The target is a SnoaL-like domain-containing protein from the Terrabacteria group.

Target sequence: MQNAEIFRTYLARFTSGDREGAAELLTEDFRFHGPMLQSEGKAAFLEGSAGLCPIMRGADVHRQWEAGDEVCSIYDFKIETSAGVSSIAMAEWTTFRDGKLAAARLIFDTAAMSALQPST

Starting nanobody binder, numbered sequentially along the chain: QVQLVESGGGLVQVGGSLRLSCVVSGSVDFILLMGWYRQAPGKRREMVADINFLDVKTYAGSVKGRFTISRDNAKKTSYLQMNNVKPEDTGVYYCRLVERRIYWGQGTQVTVSS

All structures and binding outcomes here are computed predictions, and none has been measured.

The binder's Leu32 (CDR1) touches target Leu52, and its Leu54 (CDR2) rests against target Ile55, Leu116 and Gln117. True or false: L32I/L54F changes binding very little compared with the starting design.

Prediction: False; binding deteriorates. Ile32 adds target Met36, and Phe54 trades target Gln117 for Ile79. The binder's Phe53 loses target Ile55, suggesting that the bulkier ring displaces its neighbour.

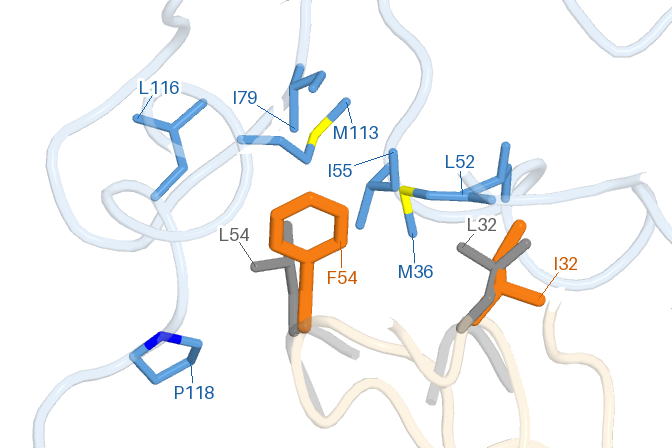
L32I/L54F near target Met36, Leu52, Ile55 and Leu116, with old side chains gray, new ones orange and target residues blue. Dashes in these pictures mark polar contacts in a single prediction; a bond that most other predictions lack is treated as absent in the text.

The binder's Phe30 (CDR1) lies against target Met36 and Ser114, while its Val98 (CDR3) grazes target Met36, Leu37 and Gly48. Is F30H/V98H an improvement over the starting design?

Prediction: No, it is a large step backward, with no reliable bound structure. Polar histidines may suit these greasy surroundings poorly.

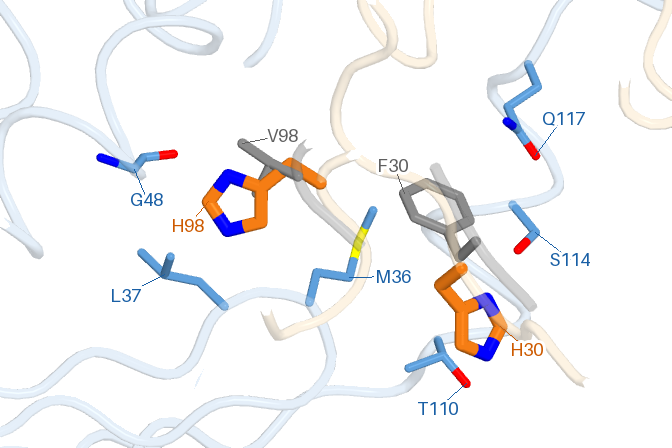
F30H/V98H near target Met36, Leu37, Gly48 and Ser114.

The binder's Arg100 (CDR3) forms a backbone-to-backbone hydrogen bond with target Gln38, on a strand. Would R100N likely compromise the binder's hold?

Prediction: Yes, likely weakening it. Asn100 keeps that bond and adds another hydrogen bond and packing with Gln38, so the contacts do not explain the loss.

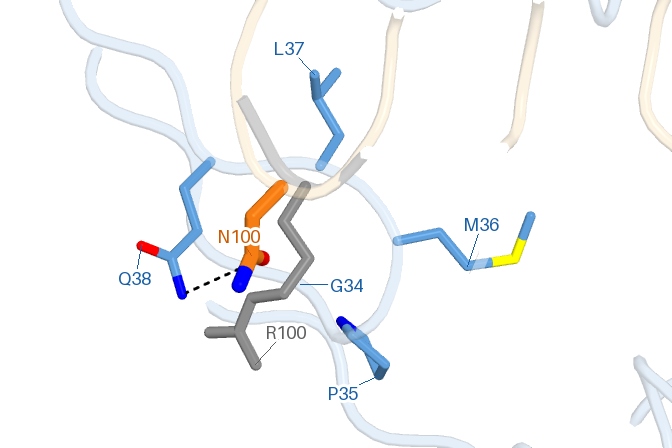
R100N beside target Met36, Leu37 and Gln38.

The binder's Arg101 (CDR3) only brushes target Gln38. True or false: R101N changes binding very little compared with the starting design.

Prediction: False; binding improves, and this becomes the best design so far. Asn101 still just brushes Gln38, but the binder's Phe53 gains target Leu52 and its Ile102 gains target Leu37. The shorter, neutral side chain may let the loops settle closer.

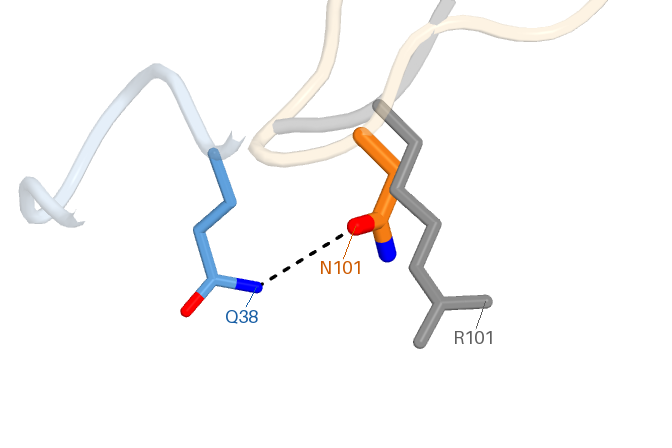
R101N beside target Gln38.

The binder's Asn52 (CDR2) and Arg96 (CDR3) hydrogen-bond to the backbone of target Gly51 and Glu47 respectively, and its Arg100 now bonds with target Met36 and Gln38. Is N52L/R96L/R100I an improvement over the best design so far?

Prediction: No, it is far worse, and no dependable complex emerges. Hydrocarbon side chains cannot form hydrogen bonds, a plausible cause, though no single swap can be blamed.

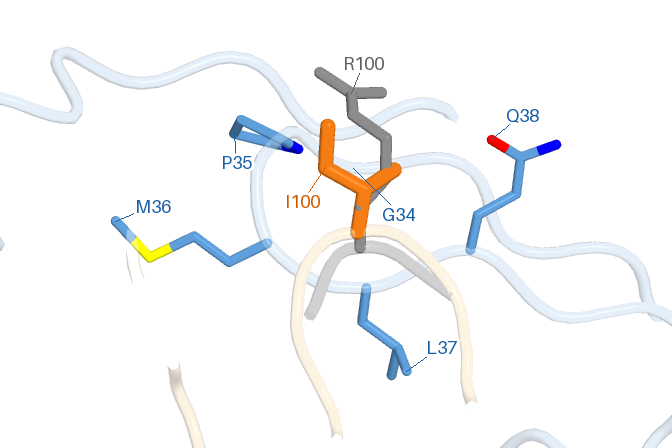
R100I beside target Met36, Leu37 and Gln38.

The binder's Leu54 sits against target Ile55, Leu116 and Gln117. Would L54F alone likely compromise the hold of the best design so far?

Prediction: Yes, severely. Phe54 gains target Ile79 and Met113 but leaves Gln117, while the binder's Phe53 shifts off target Leu52 and Ile55. Both Phe54 variants pull Phe53 from Ile55, suggesting that the ring crowds this patch.

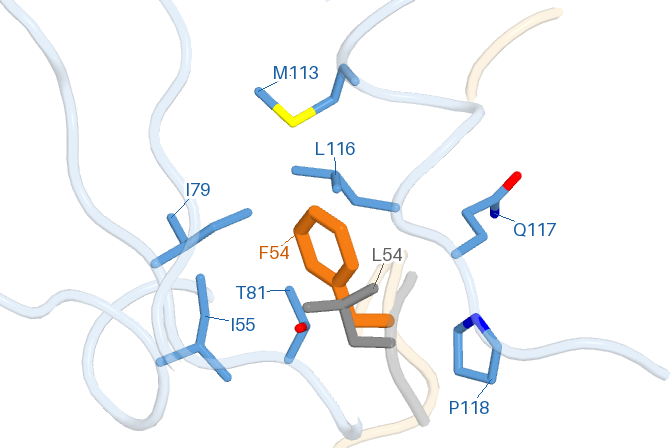
L54F among target Ile55, Ile79, Met113 and Leu116.

The binder's Leu32 touches target Met36 and Leu52, its Asn52 bonds to target Gly51, and its Phe53 contacts target Leu52, Ile55, Met113 and Gln117. True or false: L32I/N52Q/F53L changes binding very little compared with the best design so far.

Prediction: False; binding deteriorates sharply, leaving the placement uncertain. Glutamine may be too long for the Gly51 bond, or leucine too small to replace the ring.

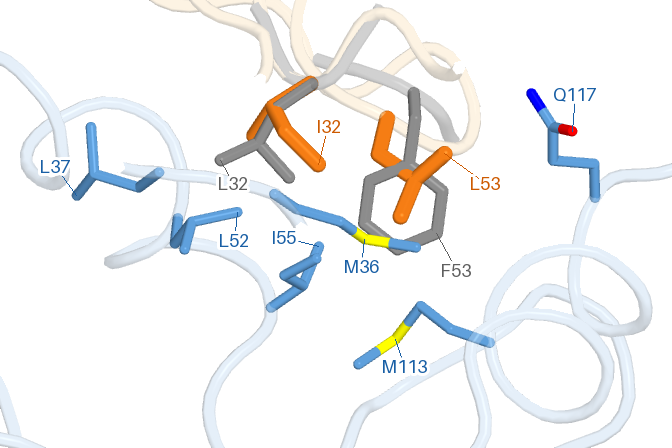
L32I and F53L, overlaid on the earlier design's pose, near target Met36, Leu52, Ile55 and Met113.

The binder's Phe30 meets target Met36 and Ser114, its Phe53 spans target Leu52, Ile55, Met113 and Gln117, and its Asn101 skims target Gln38. Is F30L/F53W/N101D an improvement over the best design so far?

Prediction: No, it is a step backward. Leu30 adds target Met113, Trp53 adds target Met36 and a hydrogen bond to Met113's backbone, and Asp101 bonds to Gln38. The binder's Ile102 loses target Leu37, but the contacts otherwise offer little explanation.

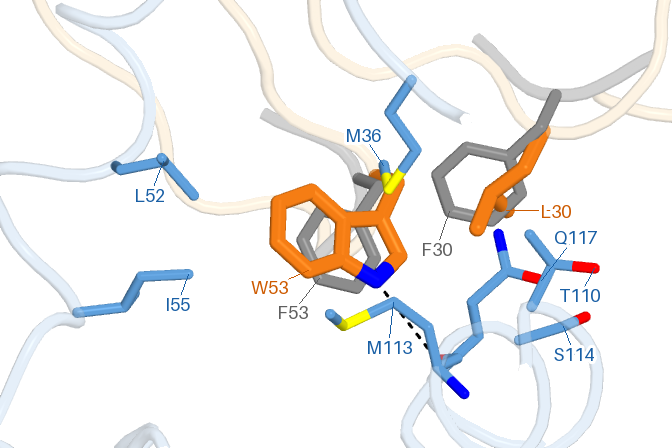
F30L and F53W near target Met36, Met113, Ser114 and Gln117.

The binder's Val56 (CDR2) leans on target Pro54 and Ile55, in a helix. Would V56F likely compromise the hold of the best design so far?

Prediction: Yes, probably loosening it. Phe56 finds no new partners, while the binder's Phe53 loses target Leu52 and its Ile102 loses target Leu37. The extra bulk may nudge the binder out of position.

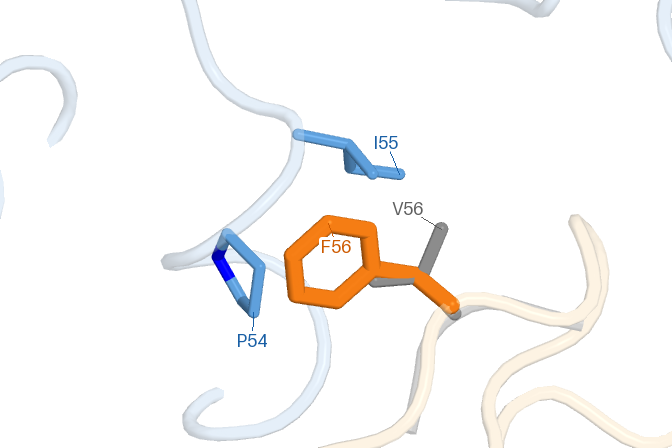
V56F against target Pro54 and Ile55.

The binder's Asn52 and Arg96 hydrogen-bond to the backbone of target Gly51 and Glu47 respectively. True or false: N52E/R96K changes binding very little compared with the best design so far.

Prediction: False; binding deteriorates greatly, with no convincing docked arrangement. Charged glutamate cannot donate a hydrogen bond to a backbone carbonyl as asparagine can, a possible cause, though Lys96 may contribute.

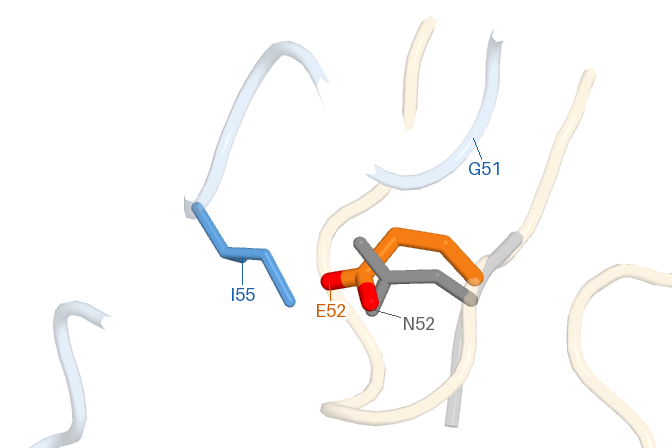
N52E near target Gly51 and Ile55.

The binder's Asp50 (CDR2) has no consistent target partner, while its Leu54 contacts target Ile55, Leu116 and Gln117. Is D50S/L54P an improvement over the best design so far?

Prediction: No, it is a major setback, without a trustworthy binding position. Proline may distort the loop and give up leucine's reach, and losing Asp50 could also matter.

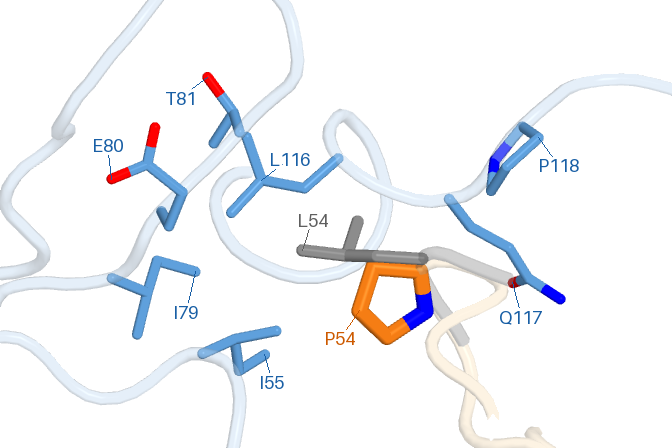
L54P near target Ile55, Leu116 and Gln117.

The binder's Thr58 (CDR2) grazes target Pro54, and its Arg96 bonds to the backbone of target Glu47. Would T58Y/R96H likely compromise the hold of the best design so far?

Prediction: Unlikely; the hold probably tightens, and both swaps carry forward. Tyr58 covers target Ala50, Gly51, Cys53 and Pro54, small residues that leave room for a flat ring. His96 scarcely reaches Glu47, but the binder's framework Tyr37 now bonds to that backbone. The added packing and replacement bond may together explain the gain.

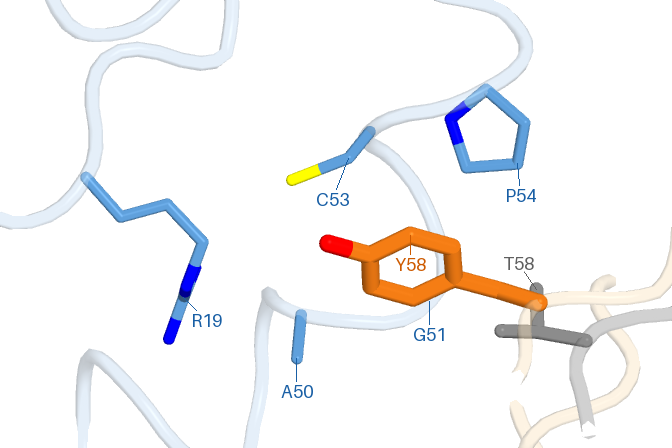
T58Y beside target Ala50, Gly51, Cys53 and Pro54.

The binder's Phe30 now touches target Met36, Ser114 and Gln117, and its Phe53 touches target Met113 and Gln117. True or false: F30W/F53W changes binding very little compared with the best design so far.

Prediction: False; binding falls steeply, and the binder has no well-defined placement. Trp53 still docked when paired with Leu30, so two enlarged rings may overfill this shared surface.

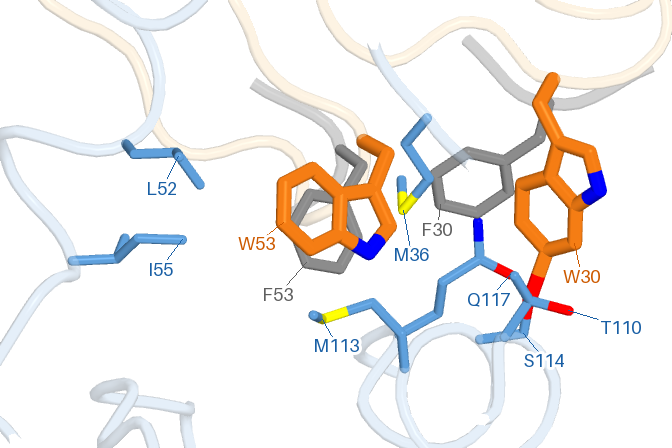
F30W/F53W near target Met36, Met113, Ser114 and Gln117.

The binder's Tyr58 covers target Ala50, Gly51, Cys53 and Pro54, and its Ile102 (CDR3) nestles against target Leu37, Ala44 and Gly48. Is Y58T/I102A an improvement over the best design so far?

Prediction: No, it is a step backward. Thr58 only skims Pro54, Ala102 has no lasting contact, and the binder's Leu32 loses target Met36 and Leu52. Shrinking both side chains probably removes useful packing.

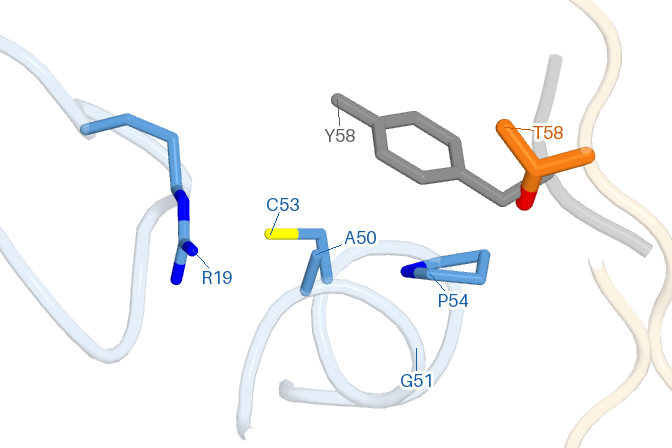
Y58T beside target Ala50, Gly51, Cys53 and Pro54.

The binder's Lys57 (CDR2) brushes target Pro54, its Val98 rests on target Leu37 and Gly48, and its Glu99 (CDR3) has no regular partner. Would K57T/V98T/E99A likely compromise the hold of the best design so far?

Prediction: Unlikely; the hold probably tightens, and all three swaps are kept. Thr98, shaped like valine, retains Leu37 and adds a hydrogen bond to Gly48's backbone. Thr57 and Ala99 only graze target Pro54 and Met36 respectively, while the binder's Asn101 now bonds to target Gln38. The new bonds may explain the gain, though no swap is isolated.

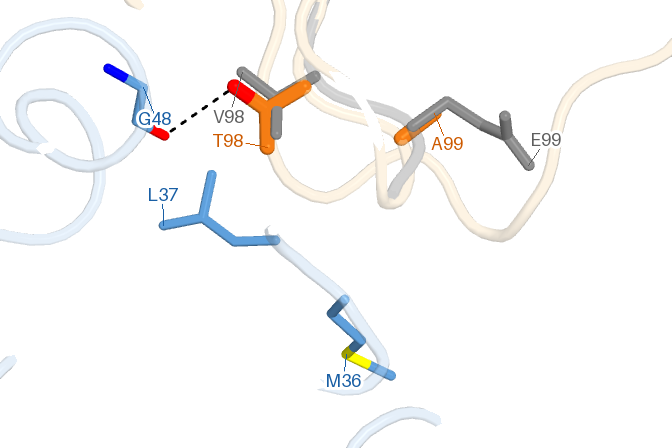
V98T and E99A near target Met36, Leu37 and Gly48.

The binder's Asn52 bonds to target Gly51, its Leu54 contacts target Ile55, Leu116 and Gln117, and its Tyr58 covers target Ala50, Gly51, Cys53 and Pro54. True or false: N52S/L54F/Y58M changes binding very little compared with the best design so far.

Prediction: False; binding deteriorates heavily, with no credible complex. Phe54 was already unfavorable alone, and a shorter Ser52 and ringless Met58 may compound the loss.

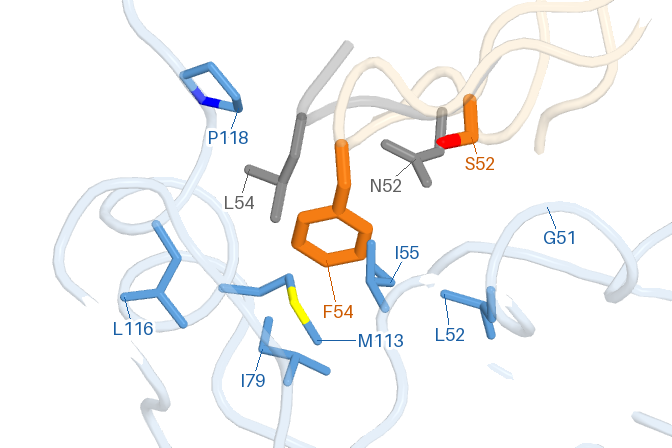
N52S and L54F near target Gly51, Ile55 and Leu116.

The binder's Thr98 touches target Leu37 and bonds to Gly48, while its Ile102 meets target Leu37, Ala44 and Gly48. Is T98E/I102L an improvement over the best design so far?

Prediction: No, it is much worse, and the bound arrangement is unresolved. Glutamate may bury a charge against Leu37 and forfeit the hydroxyl's bond, while leucine may fit differently.

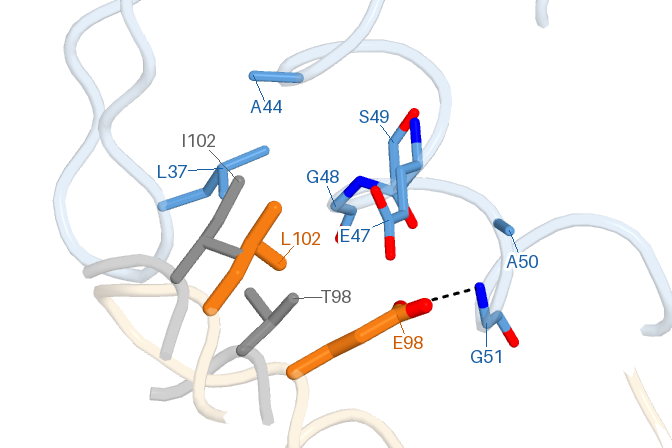
T98E/I102L near target Leu37, Ala44, Glu47 and Gly48.

The best design overall carries K57T/T58Y/R96H/V98T/E99A/R101N. It has a confidently modelled interface and is predicted to bind far better than the starting design.

Final sequence: QVQLVESGGGLVQVGGSLRLSCVVSGSVDFILLMGWYRQAPGKRREMVADINFLDVTYYAGSVKGRFTISRDNAKKTSYLQMNNVKPEDTGVYYCHLTARNIYWGQGTQVTVSS

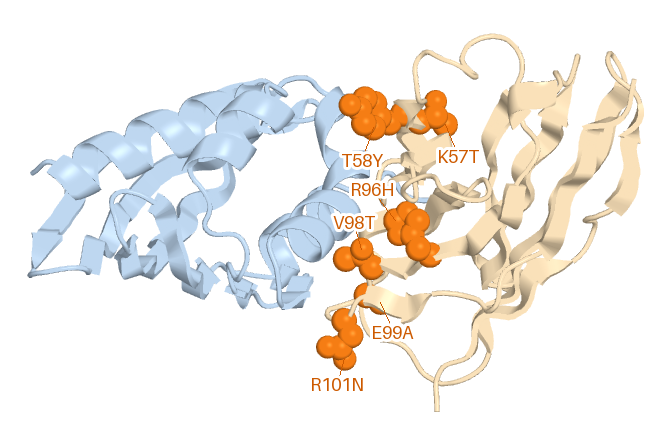
The final complex, with the target pale blue, the binder pale orange and side chains that differ from the start as orange spheres.

Against this target, the predictions favor nonpolar side chains of well-matched size. These are the binder's Phe30, Leu32, Phe53, Leu54 and Val56 across target Met36, Leu52, Pro54, Ile55, Met113 and Leu116, its Tyr58 over target Ala50, Gly51 and Pro54, and its Ile102 against target Leu37.

They also favor hydrogen bonds to the target's exposed backbone, from the binder's Asp50 and Asn52 to Gly51, its Thr98 to Gly48, and its Tyr37 to Glu47, which also forms a salt bridge with the binder's Arg45. Along the target's strand at Gln38, they prefer arginine to asparagine at binder position 100, and the reverse at 101.

The predictions disfavor phenylalanine at binder positions 54 and 56. Replacing Asn52, placing tryptophan at both 30 and 53, and putting histidine or glutamate at 98 also look risky, though each was tried only in multi-swap variants. Extra contacts alone do not ensure better predicted binding, especially when a larger side chain disturbs its neighbours.